The binder covered a surface formed by the N-terminal strands and loops of the target and a helix near its C terminus. The target was a cupin 2 conserved barrel domain-containing protein from Streptomycetaceae, and the binder was an antibody Fv. All structures were modelled, and every effect on binding is a prediction drawn from them rather than a measurement.

Target sequence: MPKVSKQSATNVQEFGPVTDRREEMNGYTVEFVSFGADADLDGPLQSLPDGKCQCPHWGYVIAGRMRFVFADHEEVYEAGDAFYQPPGHRPYVDGGTELLQFSPTDALARTEQAIIDWMGRQQDGTP

Starting Fv: VH: QVQLQESGPGLVKPSQTLSLTCSFSGFSSSDKSPSAGWIRQPSGKGLEWLAYILFDGDTLYNPSLKSRLTISKDTSKNQVSLKITSVTAADTAVYFCARRTFSFREYWGQGTLVTVSS VL: DIQMTQSTSSLSASVGDRVTITCRASQRITYGLAWYQQKPGKAVKLLIYYANVLSSGVPSRFSGSGSGTDYTLTISSLQQEDFATYFCQQQQNQFRTFGQGTKLEIK

A model of the two together, with the target as the first chain:
Amino acid sequence: MPKVSKQSATNVQEFGPVTDRREEMNGYTVEFVSFGADADLDGPLQSLPDGKCQCPHWGYVIAGRMRFVFADHEEVYEAGDAFYQPPGHRPYVDGGTELLQFSPTDALARTEQAIIDWMGRQQDGTP
Amino acid sequence: QVQLQESGPGLVKPSQTLSLTCSFSGFSSSDKSPSAGWIRQPSGKGLEWLAYILFDGDTLYNPSLKSRLTISKDTSKNQVSLKITSVTAADTAVYFCARRTFSFREYWGQGTLVTVSS
Amino acid sequence: DIQMTQSTSSLSASVGDRVTITCRASQRITYGLAWYQQKPGKAVKLLIYYANVLSSGVPSRFSGSGSGTDYTLTISSLQQEDFATYFCQQQQNQFRTFGQGTKLEIK
């Protein structure tokens, strides 16, 4: 039976202040996400429907606090909360937050490609 | 001016422990916790990644060398250190440190040569 | 372990040429692919990360592309200062393996 922990994850990615430790398990990506500073995706998500991430997430907040904006409401998640976030959300995450998250791998990849494409556009100007 | 500077022994005898220190300066105070790592290059050869320490203190090691490597940081001194135990001639290389900031900039030191010789 | 192969160790070109340097991974990677430039006597520079994102301050004549196992670095119009050795690196897993390097020389 496959399992993953922060220590055992072989895929470690850094996205600015965000460290993502992940494994793919049976069509889902399982992530431990750590935030070294406050983070949001307002810029990167602009190219997606309604400027929001379309990847559903299931997860658990290990530490810290985050706020998610949906079409008609907001939710605040704190340490100890388990959650489901349907498609159509925008995150605002406090530095110091750590979470465990499960997402369909293909849907997550689409959001990640939007982030990377946006980053590429930011670099074609002056520093 | 952002700078990274490697400091090492120059010459180490086989079977001893190689200790390296990377000192960084000129980084903004908004870079709250450094992520930094070590890379080496034997003469005339390619680059080999060794170890990395993340902003939260977690460590990553090249699995081929993991049993011999220890990376650590001292945030108060702006330093990251690497130890390599039980060195052999195969550990002779130029050793670089490098640091990536939260703003996706990456800086490397100029490297320091370490020779393992009897 | 993910091996990175740069099949061309040395490549000759003239100023103004379009140059393509290739890198192949032994297994699929997603976004964790970087390109570095090394010149004697100078600090190594990150050129490209996430396969196609240009690092700050790197000239727009550099570009990265590819997916899965095949990746390329392209210099659209070679300049005198671009003669250097170029390394790819996978940053997908903890091995974080470099390719062997491709030295770009004046023809």

Binder residues are prefixed HC (heavy chain) or LC (light chain), and unprefixed residues belong to the target. Numbering is sequential along each chain and follows no antibody scheme.

In the starting model, HC S35, HC Y52 and HC L54 surrounded target E14, while HC D56 and HC D58 formed salt bridges with R21. HC F55 and HC F102 covered the neighboring strands and loops. HC F104 and LC Y50 spanned F15 and the helix residue M119, and LC CDR3 ran alongside T10 to Q13.

## Mutant 1: LC Q92F

In terms of binding the target, LC Q92F was predicted to make the binder inferior to the running best, then the starting design. The CDR3 glutamine had only grazed T10 to Q13. Phenylalanine packed against N11, but LC R96 lost its hydrogen bond to the V12 backbone and HC Y52 its packing on E14. A wholly nonpolar ring may have suited this polar stretch poorly.

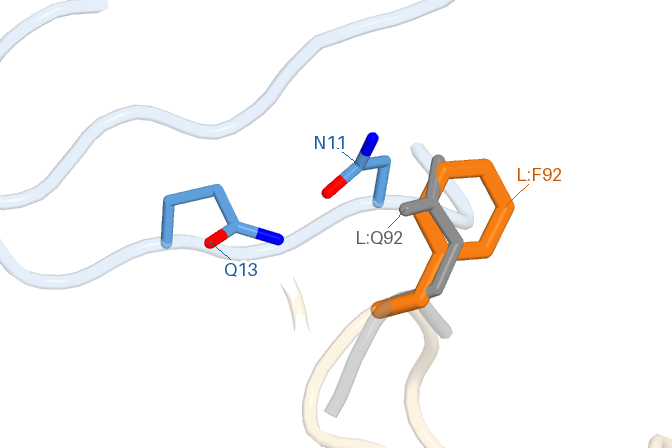
LC Q92F near target N11 and Q13, with the old side chain in gray, the new one in orange and target residues in blue. In every panel, a dashed line is a polar contact in that particular model; the text follows the consensus of the predictions, so the two can differ.

## Mutant 2: LC Y31R

In comparison to the running best, the binder carrying LC Y31R showed a large loss of predicted affinity. The CDR1 tyrosine had rested against E112 and I116. Arginine reached Q113 and I116, but LC V53 came away from M119 and G120. The ring probably supported the helix in a way that a flexible, charged side chain could not.

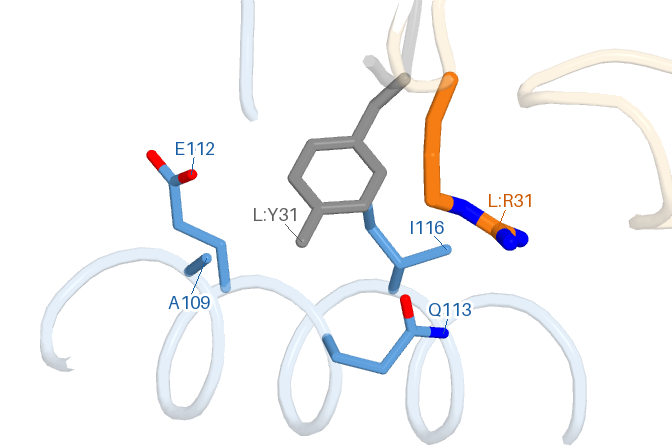
LC Y31R with target A109, E112, Q113 and I116.

## Mutant 3: HC D56Q and HC R100K

In the variant with HC D56Q and HC R100K, computed recognition of the target was about equal to that of the running best. The neutral CDR2 glutamine gave up the salt bridge to R21, whereas the CDR3 lysine formed one with E14, which arginine had scarcely reached. HC D58 also paired with K6, and HC Y52 lost its hydrogen bond to E14. These gains and losses may have cancelled, and neither substitution was kept.

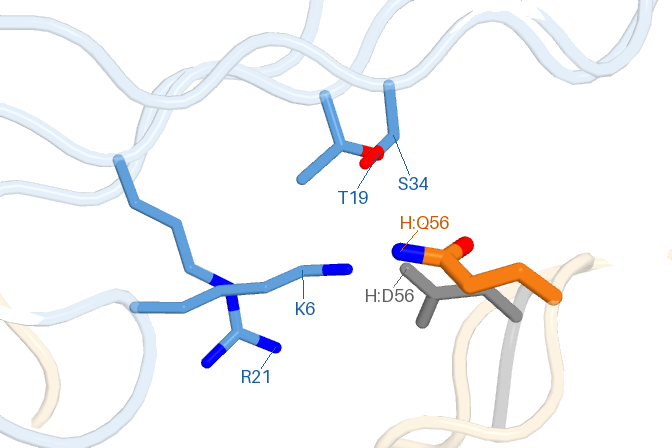
HC D56Q with target K6, T19, R21 and S34.

## Mutant 4: LC Q94K

Taken on its own, LC Q94K appeared to favor binding in the model. Lysine preserved the backbone-to-backbone hydrogen bond between this CDR3 position and T10 and added packing against V12, which HC L60 ceased to cover. The LC Q92 backbone also gained a hydrogen bond to Q13. The long aliphatic stem of lysine plausibly suited the nonpolar valine. This mutant became the running best.

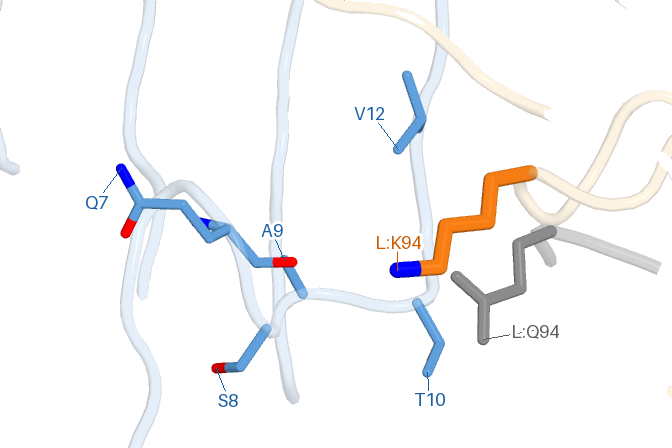
LC Q94K beside target Q7, S8, A9, T10 and V12.

## Mutant 5: HC L54V and HC F55A

Next to the running best, the variant with HC L54V and HC F55A was predicted to bind far worse. In CDR2, valine maintained the packing on E14 and added T19. Alanine made a backbone hydrogen bond to E14 but abandoned the patch of T19, S34, F35 and G36 that phenylalanine had covered. Removal of the ring was a plausible cause, although the substitutions were not tested apart.

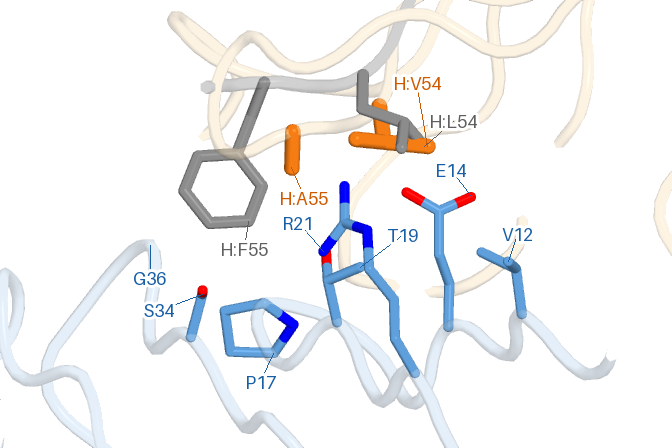
HC F55A and HC L54V with target V12, E14, P17, T19, R21, S34 and G36.

## Mutant 6: LC Q92Y

In terms of predicted binding, LC Q92Y left the binder roughly on par with the running best, and it was not retained. Tyrosine packed against N11 and hydrogen-bonded to it, while the backbone hydrogen bonds from LC positions 91 and 92 to Q13 disappeared. The hydroxyl may explain why this ring was tolerated when phenylalanine was not, though the backgrounds also differed by LC Q94K.

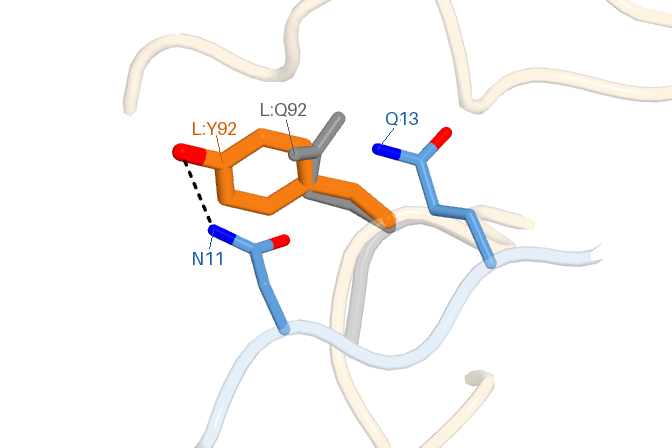
LC Q92Y near target N11 and Q13.

## Mutant 7: HC F102R

Compared with the running best, the binder carrying HC F102R showed a loss of computed affinity. The CDR3 phenylalanine had lain across G16, P17, G36 and A37, whereas arginine merely brushed G16. HC F55 also withdrew from S34 and F35. These small, uncharged loop residues offer no counter-charge to arginine and probably favored a flat, nonpolar partner.

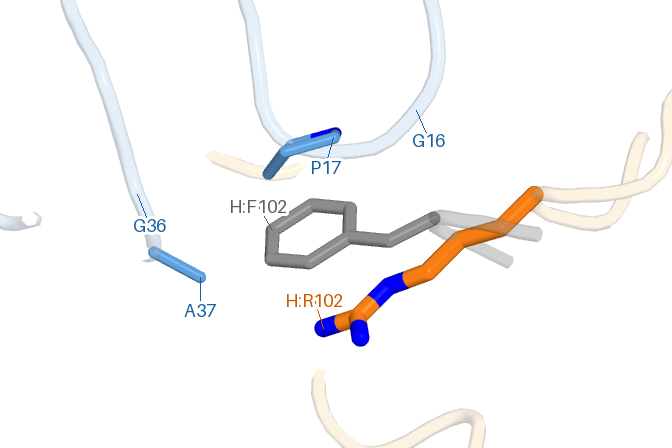
HC F102R with target G16, P17, G36 and A37.

## Mutant 8: LC Y49A and LC V53L

With LC Y49A and LC V53L, predicted recognition of the target was poorer than in the running best. Alanine removed the framework tyrosine's faint contact with M119, while the CDR2 leucine kept M119 and added G120. The contacts alone did not explain the decline. The tyrosine may have braced neighboring loops, but its effect was not isolated.

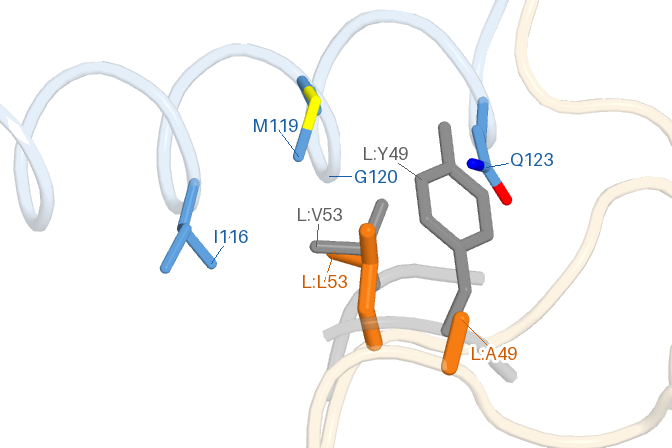
LC V53L and LC Y49A with target I116, M119, G120 and Q123.

## Mutant 9: LC T30G

By itself, LC T30G was predicted to favor binding. Neither residue made a lasting contact with the target from this CDR1 position. In CDR3, the backbone hydrogen bonds from LC Q91 and LC Q92 to Q13 gave way to one between the LC Q92 and V12 backbones. The benefit was presumably indirect, with glycine's flexibility letting the loops settle differently. The substitution joined LC Q94K in the running best.

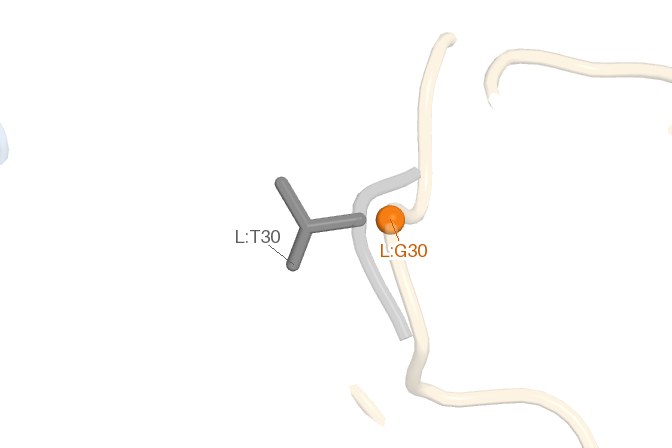
LC T30G, with no target residue close enough to be drawn.

## Mutant 10: HC R105K and LC K94N

Next to the running best, the variant with HC R105K and LC K94N was expected to bind much worse. Asparagine retained the backbone pairing with T10 and hydrogen-bonded to the backbone of A9 instead of Q7, but it no longer packed on V12. In HC CDR3, a marginal contact with D124 vanished. HC Y52 and HC L54 also disengaged from E14, so the disruption involved both chains and could not be assigned to either substitution.

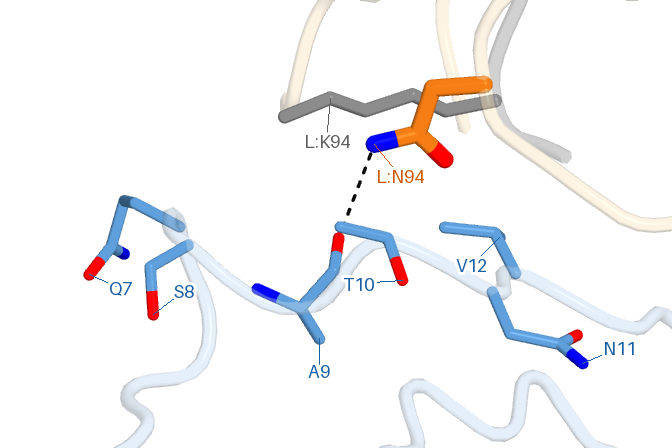
LC K94N beside target Q7 through V12.

## Mutant 11: LC S56R

In terms of modelled binding, LC S56R put the binder about level with the running best, and it was not adopted. Serine and arginine alike only skimmed D124 from this CDR2 position. Placing a positive charge near that acidic loop residue produced no salt bridge.

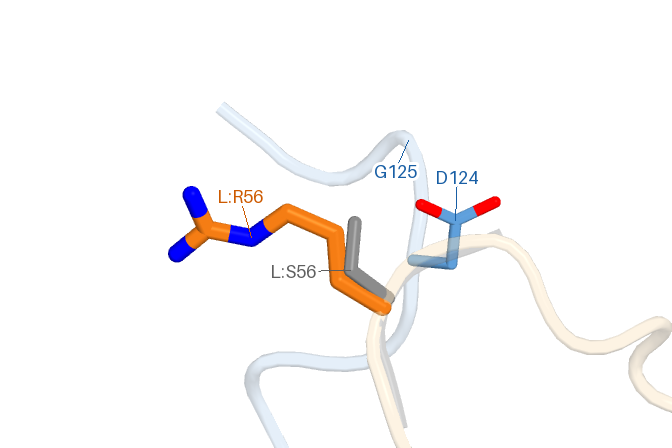
LC S56R near target D124 and G125.

## Mutant 12: LC N93S

Relative to the running best, the binder carrying LC N93S showed essentially no change in predicted affinity. The CDR3 asparagine had lightly touched T10, and serine made similarly faint contacts with T10, N11 and V12. LC R96 lost a salt bridge to E14 at no evident cost. The running best was unchanged.

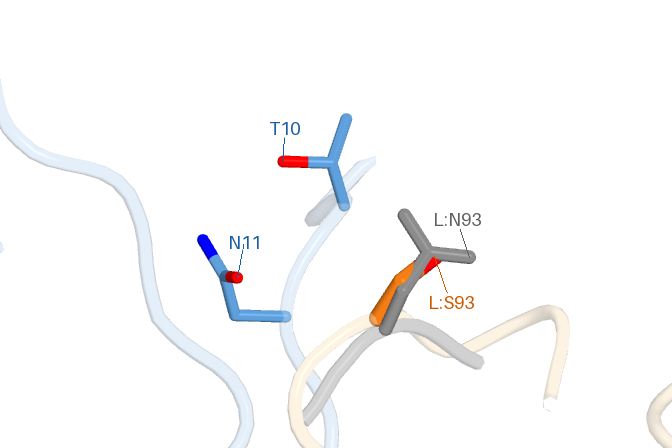
LC N93S with target T10 and N11.

## Mutant 13: HC F102Q

In the HC F102Q variant, computed recognition of the target was far poorer than in the running best. Glutamine packed against G16 but left P17, G36 and A37 without their aromatic cover. As with arginine, HC F55 lost S34 and F35, and HC Y52 stopped packing on E14. The recurrence suggested that this CDR3 ring also helped to keep HC CDR2 seated.

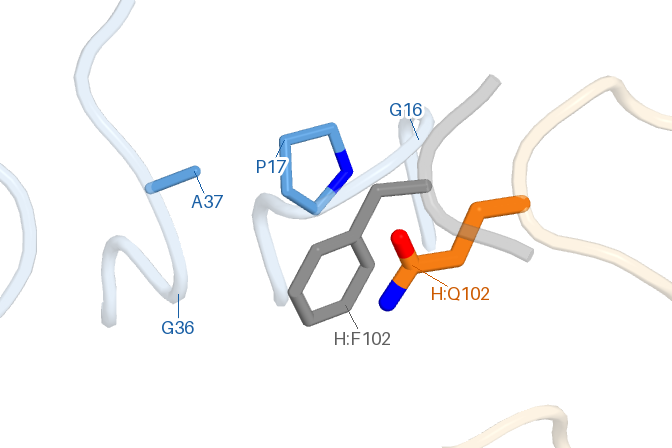
HC F102Q with target G16, P17, G36 and A37.

## Mutant 14: HC F102N and LC V53M

Taken together, HC F102N and LC V53M were predicted to disfavor binding strongly. The short, polar asparagine kept only a glancing contact with G16, and methionine lost the packing that valine had made on M119. HC Y52 also released E14. The result agreed with the other polar replacements of HC F102, although the LC substitution may have contributed.

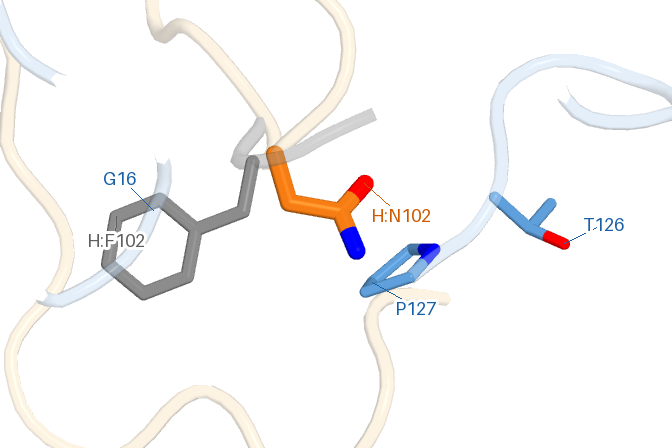
HC F102N with target G16, T126 and P127, the old binder being superimposed on the new pose.

## Mutant 15: LC S56N and LC Q92N

Beside the running best, the variant with LC S56N and LC Q92N was computed to bind worse. The CDR2 asparagine lost a slight contact with D124. The CDR3 asparagine kept the hydrogen bonds to N11 and the V12 backbone and added one to Q13, yet LC R96 lost its bond to the V12 backbone. That loss, also seen with LC Q92F, may have outweighed the gains, but neither substitution was tested alone.

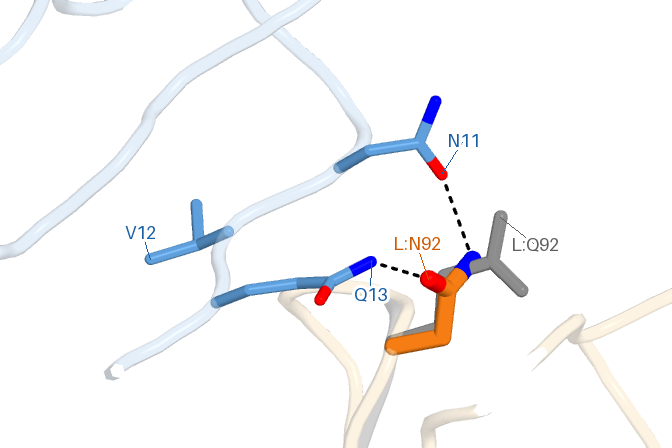
LC Q92N with target N11, V12 and Q13.

## Mutant 16: LC S55A and LC N93H

In terms of binding the target, LC S55A and LC N93H were predicted to make the binder superior to the running best. The CDR2 position had no persistent target contact before or after, and histidine only grazed T10 and N11, much as asparagine had grazed T10. LC Q92 exchanged its hydrogen bond to N11 for packing on Q13, and LC R96 lost its salt bridge to E14. These shifts did not clearly explain the gain. Both substitutions were carried forward.

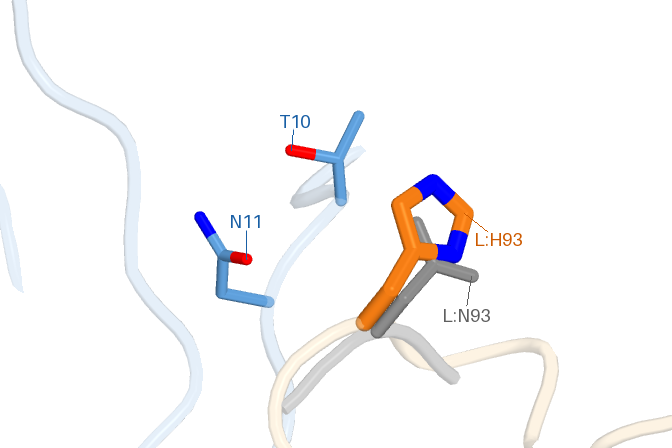
LC N93H near target T10 and N11.

## Mutant 17: HC D56E and HC R105Y

In comparison to the running best, the binder carrying HC D56E and HC R105Y showed a large loss of predicted affinity. The CDR2 aspartate had formed salt bridges with K6 and R21. The longer glutamate kept R21 and engaged T19, but lost K6 and approached the like-charged E14, while HC F55 left S34 and F35. The charge may therefore have been misplaced. Neither residue at HC position 105 steadily contacted the target, though an indirect effect remained possible.

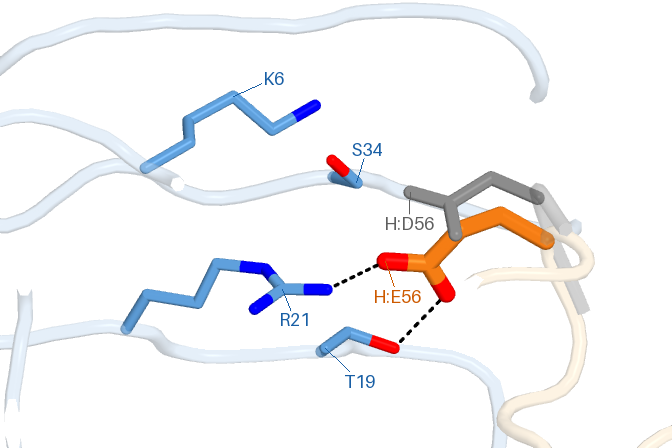
HC D56E with target K6, T19, R21 and S34.

## Final design and interface preferences

The best design overall was mutant 16, which carried LC T30G, LC S55A, LC N93H and LC Q94K with an unchanged HC. It was predicted to bind far better than the starting Fv, and its interface was modelled with confidence.

Final Fv: VH: QVQLQESGPGLVKPSQTLSLTCSFSGFSSSDKSPSAGWIRQPSGKGLEWLAYILFDGDTLYNPSLKSRLTISKDTSKNQVSLKITSVTAADTAVYFCARRTFSFREYWGQGTLVTVSS VL: DIQMTQSTSSLSASVGDRVTITCRASQRIGYGLAWYQQKPGKAVKLLIYYANVLASGVPSRFSGSGSGTDYTLTISSLQQEDFATYFCQQQQHKFRTFGQGTKLEIK

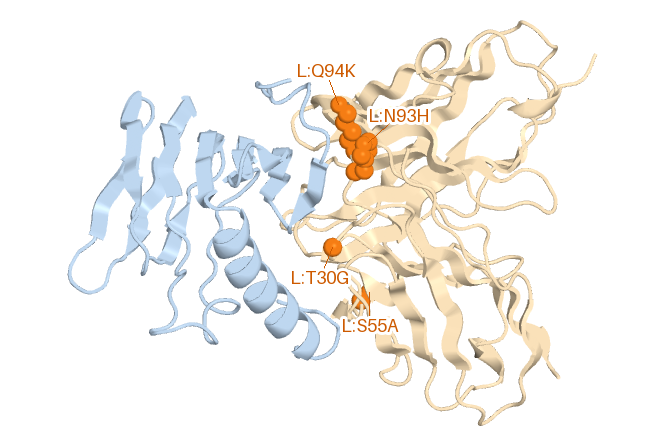
The final complex, with the target in pale blue, the binder in pale orange and side chains that differ from the start as orange spheres.

The predictions favored aromatic side chains at HC F102, over G16, P17, G36 and A37, and at LC Y31, against the helix at I116. Paired substitutions suggested the same for HC F55, over T19 and S34 to G36, and less clearly for LC Y49. The favored model also kept HC F104 and LC Y50 on F15 and M119, hydrogen-bond donors and a positive charge around E14 (HC S35, HC Y52 and HC R100), and short acidic side chains facing R21 (HC D56 and HC D58).

Along T10 to Q13, the predictions favored backbone pairing with LC CDR3, a lysine at LC position 94 long enough to pack on V12, and an intact hydrogen bond from LC R96. Further gains came at positions with little direct contact, through LC G30 and the combination of LC A55 and LC H93. They argued against polar or charged replacements of HC F102, arginine at LC position 31, phenylalanine at LC position 92 and, more tentatively, a longer acid at HC position 56.